# A nanobody against Burkholderia N-formylglutamate amidohydrolase

The target is N-formylglutamate amidohydrolase from Burkholderia. The site is a largely helical surface with adjoining loops, mixing aromatic, aliphatic and charged side chains.

Target sequence: MYDEDGGQIYRGDGPILVAAPHVGTAIPDELLALRAWHAVRQVRVDPGGTRLQEAAVARGMSCIAARMHPCVIDVNMAADHQSLASELGRSALCRPHSPAGENLYGGVAQPSEVEVARRVRRYWTPYHETLAGELKRLRDLHGDVLLVVPHASSRLSPFQYLSGASDCNVGTNRGASCDKLLVNTLTKSVQRGGRSWVVNGKLADSFAAQHYGRPAAGIHVVELEVAGKWRDACETAPAVASIASEFDALLGRLLDALSTLAHADGA

Starting nanobody, 116 residues: EVQLQASGGGLVQAGGSLRLSCAASRSILNFKSTGWYRQAPGKQRELVASITNVGDTNYPDSVKGRFAISRDNAENTVYLQMNSLKPEDTAVYYCNTKDYLDEQFWGQGTQVTVSS

All structures and binding outcomes here are computed predictions, not experimental findings. Numbering is sequential along each chain and follows no antibody scheme. Each mutant is made from the reference, the best design so far, and its edits carry forward only if it becomes the new reference.

## CDR2 and the flanking loops

Binder Val54, in CDR2, rests against target Val120 and Arg121 and hydrogen-bonds to Arg121 through its backbone. What is the expected affinity change for V54G?

A decrease. The mutant cannot be placed reliably, but glycine presumably gives up the packing and loosens the loop.

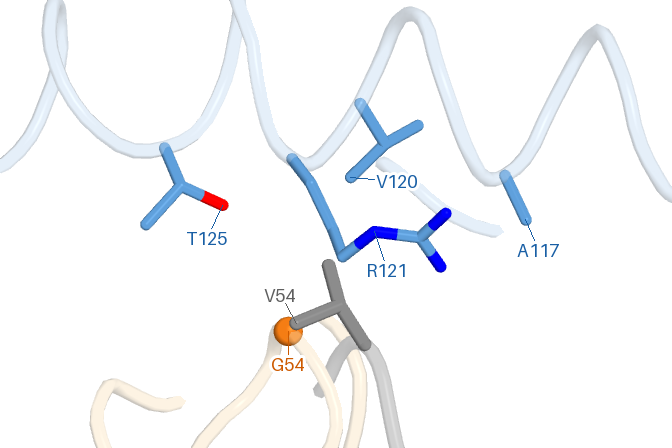
V54G near target Ala117, Val120, Arg121 and Thr125, with the old side chain gray, the new orange and target residues blue. Each close-up shows one of several predicted models, with close polar atoms joined by dashes; a bond that most other predictions lack is treated as absent in the text.

Binder Asp102, in CDR3, forms a salt bridge with target Lys136. Does D102Q raise, lower or preserve predicted binding?

It lowers it. The pose is uncertain, and the likely cost is the lost charge opposite the lysine.

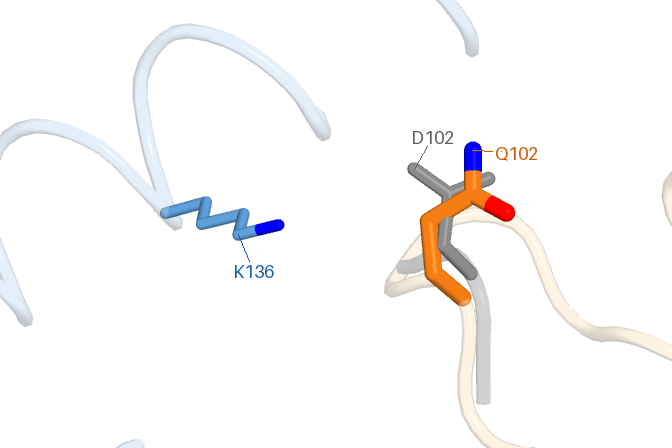
D102Q beside target Lys136.

Binder Asn30, in CDR1, touches target Ala78 and Phe207 and hydrogen-bonds to Asp80 and the Ala79 backbone, while binder Asp99 pairs with target Arg214. Do N30L and D99Y together weaken or strengthen modelled binding?

They weaken it greatly, leaving no dependable pose. Both remove polar interactions, and either could be responsible.

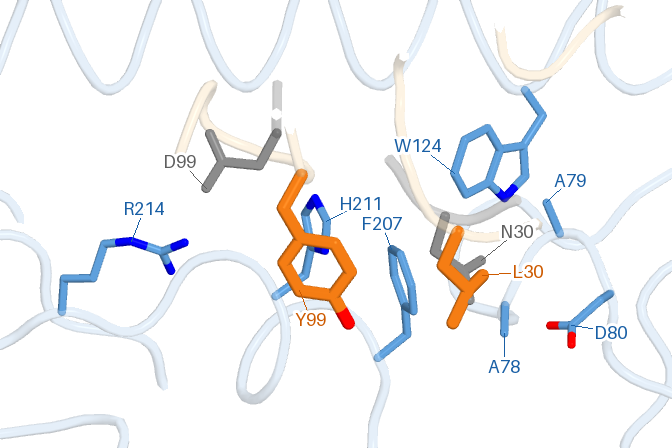
N30L and D99Y laid onto the earlier pose, with target Ala78, Ala79, Asp80, Phe207 and Arg214.

Binder Leu101 nestles among target Ala132, Leu135, Lys136, Tyr212, Arg214 and Ile219. What is L101F likely to do to binding?

It is predicted to diminish it sharply. No clear pose emerges; the rigid ring may be too bulky for a hollow that suits leucine.

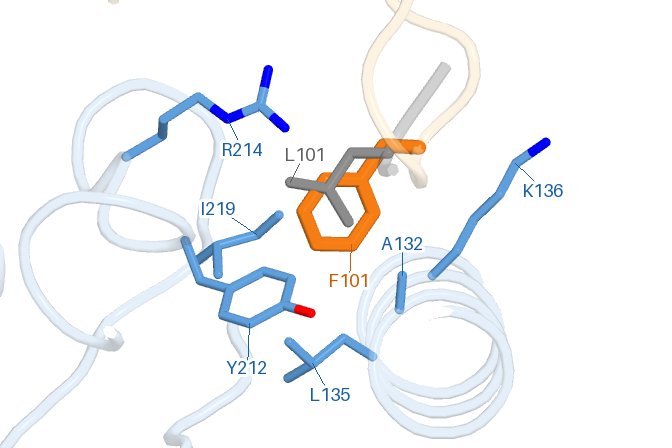
L101F among target Ala132, Leu135, Lys136, Tyr212, Arg214 and Ile219.

## CDR1 and the target loop around Asp80

Binder Leu29 touches target Asp80, while binder Phe31 has no lasting contact. True or false: L29I with F31Y changes predicted binding very little?

False; it improves, and this mutant becomes the reference. Ile29 reaches target Ala79 as well as Asp80, Tyr31 meets target His211, and binder Tyr100 gains target Tyr212. Broader packing probably helps, though neither edit can take the credit alone.

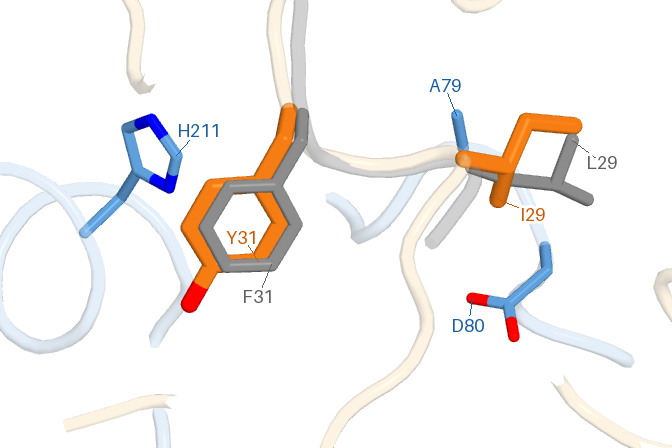
L29I and F31Y with target Ala79, Asp80 and His211.

Binder Asn30 still hydrogen-bonds to target Ala79 and Asp80. Is modelled binding impaired by N30Y?

Yes. The pose shifts, with Tyr30 lying against target Phe207 and Gln210 and its backbone bonding to His211. New contacts form elsewhere, but binder Ser27 loses target Asp80 and binder Tyr31 loses His211. The ring seems to fit only by displacing the loop.

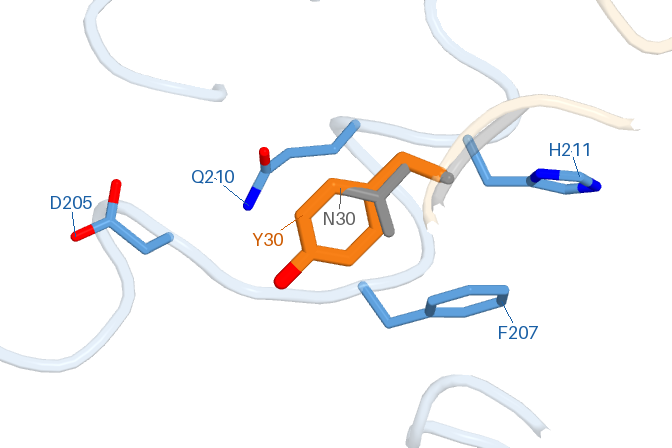
N30Y with target Asp205, Phe207, Gln210 and His211, the old binder laid onto the new pose.

What affinity change is expected when N30L alone replaces that same hydrogen-bonding asparagine?

A large decrease, with no trustworthy pose. Leucine is similar in size but lacks the amide, which suggests that the hydrogen bonds matter more than filling the space.

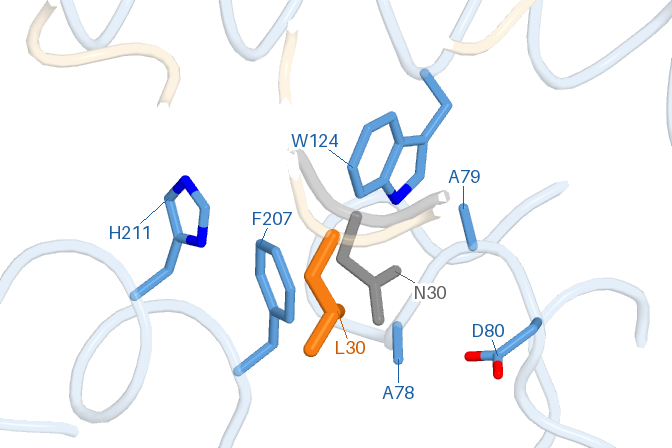
N30L laid onto the earlier pose, near target Ala78, Ala79, Asp80 and Phe207.

The amide of binder Asn30 can donate a hydrogen bond to target Asp80. Does N30D raise, lower or preserve predicted binding?

It lowers it steeply. Asp30 keeps the packing and the bond to the target's Ala79 backbone, but sets a negative charge beside Asp80. Repulsion is the likely cause.

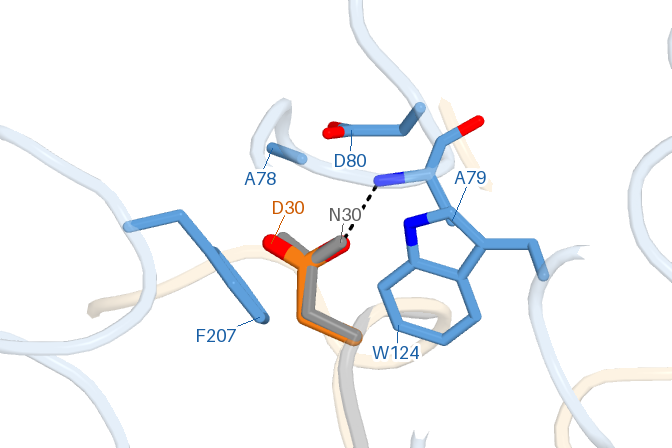
N30D near target Ala78, Ala79, Asp80 and Phe207.

## Contacts around target Arg214, Lys136 and Asp80

Binder Ile29 lies against target Ala79 and Asp80, and binder Asp99 bridges to target Arg214. Do I29E and D99Y weaken or strengthen computed binding?

They weaken it severely. The nanobody adopts a different pose in which neither new residue keeps hold of the target. An acid near Asp80 and a lost salt bridge could both contribute.

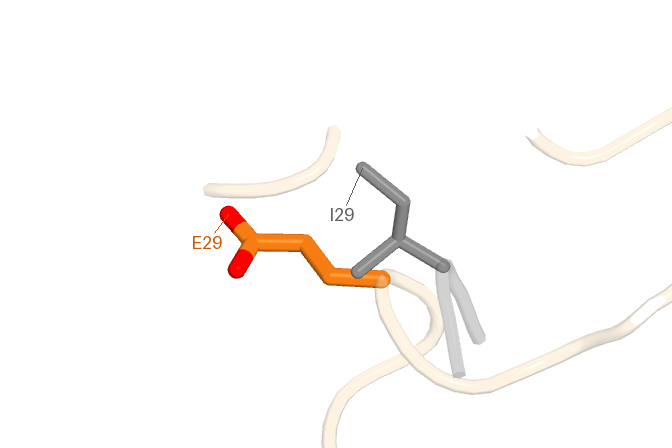
I29E, with the old binder laid onto the new pose and no target residue close enough to draw.

Binder Asp99 and Glu103 both form salt bridges with target Arg214. What are D99E and E103P likely to do to binding?

They are expected to diminish it greatly, and the pose is unresolved. Glutamate keeps the charge but may overreach, while proline removes a charge and may distort CDR3. Their effects cannot be separated.

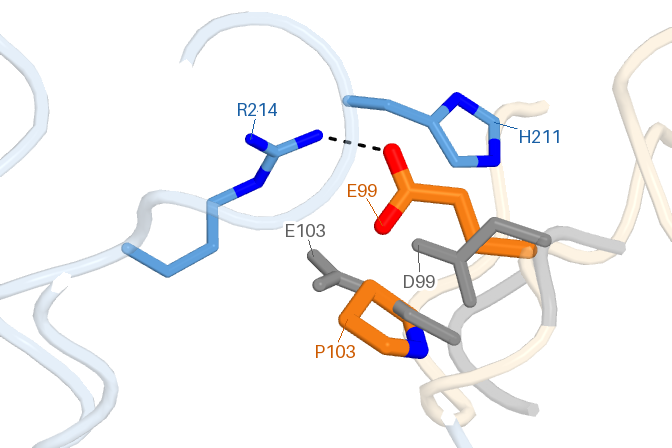
D99E and E103P with target His211 and Arg214.

Binder Asp102 pairs with target Lys136. True or false: D102S leaves predicted binding much like that of the reference?

False; it deteriorates. Ser102 hydrogen-bonds to the lysine, and binder Ile29 loses target Ala79. As with glutamine, a neutral polar group appears to be a poor substitute for the charge.

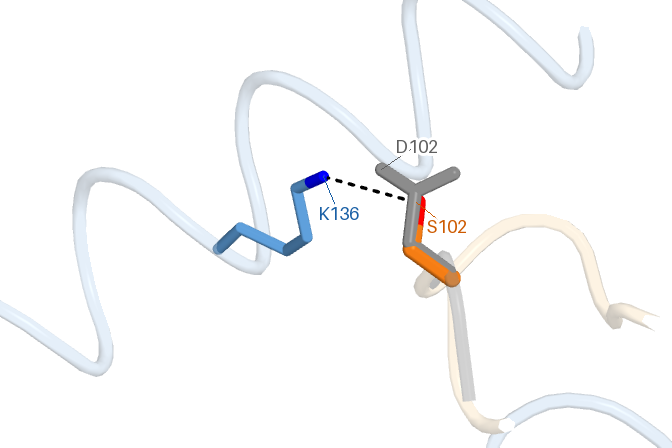
D102S beside target Lys136.

Binder Ser27 hydrogen-bonds to target Asp80, and binder Ile29 touches target Ala79 and Asp80. Is modelled binding impaired by S27I with I29L?

Yes, heavily. Both new side chains merely lean on Asp80, and binder Leu101 loses target Leu135. The missing hydrogen bond and the lost Ala79 contact may share the blame.

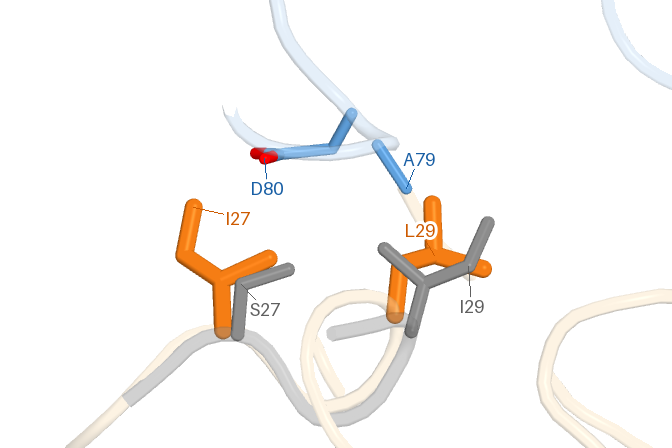
S27I and I29L with target Ala79 and Asp80.

## CDR3 against the target helices

Binder Tyr100 sits against target Trp124, His128, Glu129, His211 and Tyr212. What is the expected affinity change for Y100D?

A large decrease, without a reliable pose. Aspartate probably forfeits the ring's packing while bringing a like charge toward Glu129.

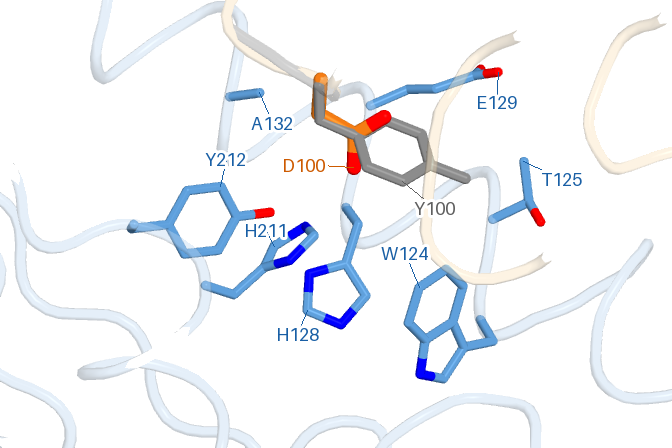
Y100D among target Trp124, His128, Glu129, His211 and Tyr212.

Binder Asn30 bonds to the target's Asp80 loop, and binder Tyr100 occupies that aromatic patch. Do N30L and Y100R raise, lower or preserve predicted binding?

They lower it sharply. The nanobody sits differently, with neither residue in stable contact. N30L is very costly alone, so arginine's own effect is unknown.

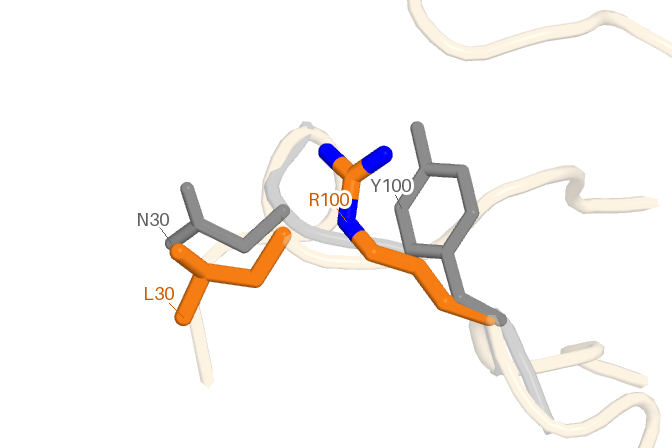
N30L and Y100R, with the old binder laid onto the new pose and no target residue close enough to draw.

Binder Tyr100 carries a hydroxyl into the same patch around target Trp124 and Tyr212. Does Y100F weaken or strengthen computed binding?

It strengthens it, and this mutant becomes the reference. Phe100 keeps the tyrosine's contacts and adds target Thr125. The ring may settle better with no hydroxyl to accommodate or strip of water.

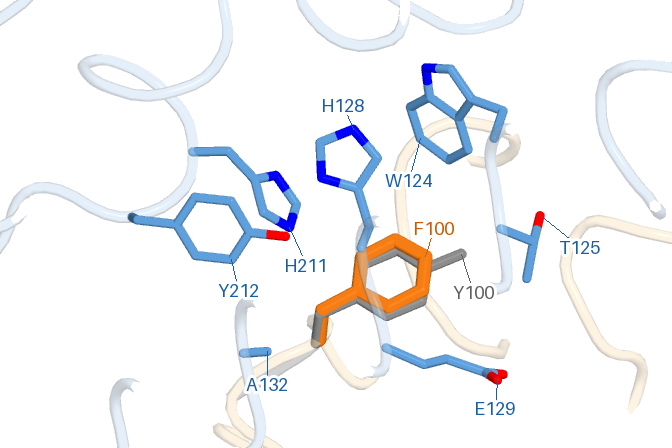
Y100F among target Trp124, Thr125, His128, Glu129, His211 and Tyr212.

## Around target Phe207, His211 and Arg214

Binder Tyr31 rests on target His211. What is Y31W likely to do to binding?

It is predicted to diminish it. Trp31 makes no persistent contact, perhaps because the larger ring cannot lie against the histidine in the same way.

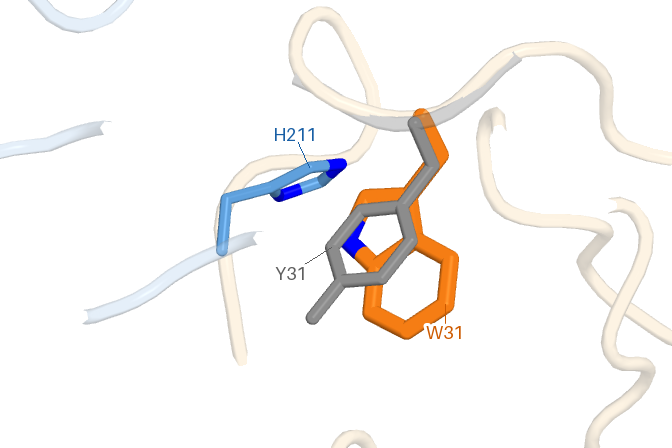
Y31W beside target His211.

Binder Asn30 hydrogen-bonds to target Ala79 and Asp80, and binder Glu103 pairs with target Arg214. True or false: N30T with E103Q hardly changes predicted binding?

False; it deteriorates. Thr30 keeps the packing and the Ala79 bond but loses the bond to Asp80, against which binder Ser27 now packs. Gln103 touches and hydrogen-bonds to Arg214 without a salt bridge. Either loss could explain the result.

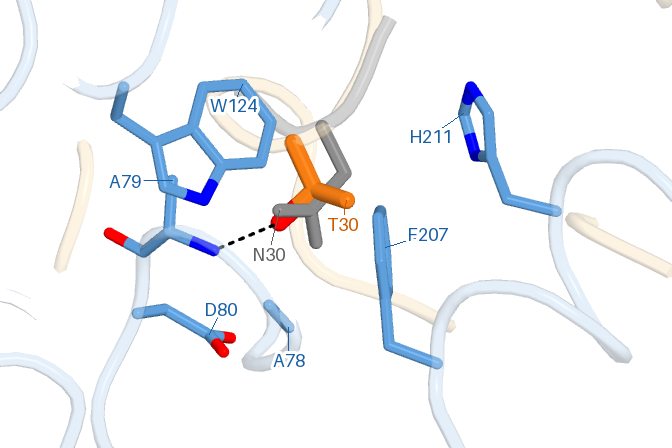
N30T near target Ala78, Ala79, Asp80 and Phe207.

## The whole interface

The best design carries L29I, F31Y and Y100F. It is predicted to bind far better than the starting nanobody, and its interface is modelled with confidence.

Final sequence: EVQLQASGGGLVQAGGSLRLSCAASRSIINYKSTGWYRQAPGKQRELVASITNVGDTNYPDSVKGRFAISRDNAENTVYLQMNSLKPEDTAVYYCNTKDFLDEQFWGQGTQVTVSS

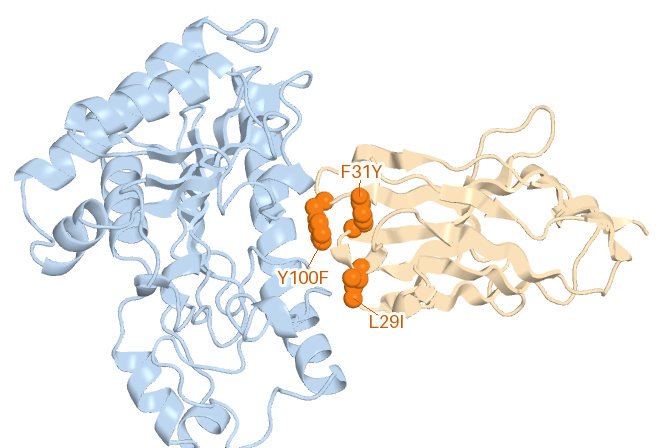
The final complex, with the target pale blue, the binder pale orange and the side chains that differ from the start as orange spheres.

What does this target want from a binder?

In CDR3, the predictions favor a hydrophobic center: phenylalanine at 100 against the target's aromatic patch, and leucine at 101 in the neighboring hollow. Around it they favor acids, with binder Asp102 facing target Lys136 and binder Asp99 and Glu103 facing target Arg214, although those last two acids are tested only in paired edits.

In CDR1, they favor asparagine at 30, hydrogen-bonded to target Ala79 and Asp80, flanked by the binder's Ile29 and Tyr31 and probably supported by Ser27. In CDR2, they prefer valine to glycine at 54.

They disfavor extra bulk at binder positions 30, 31 and 101, leucine or an acid at 30, an acid replacing the ring at 100, and neutral side chains in place of the salt bridges.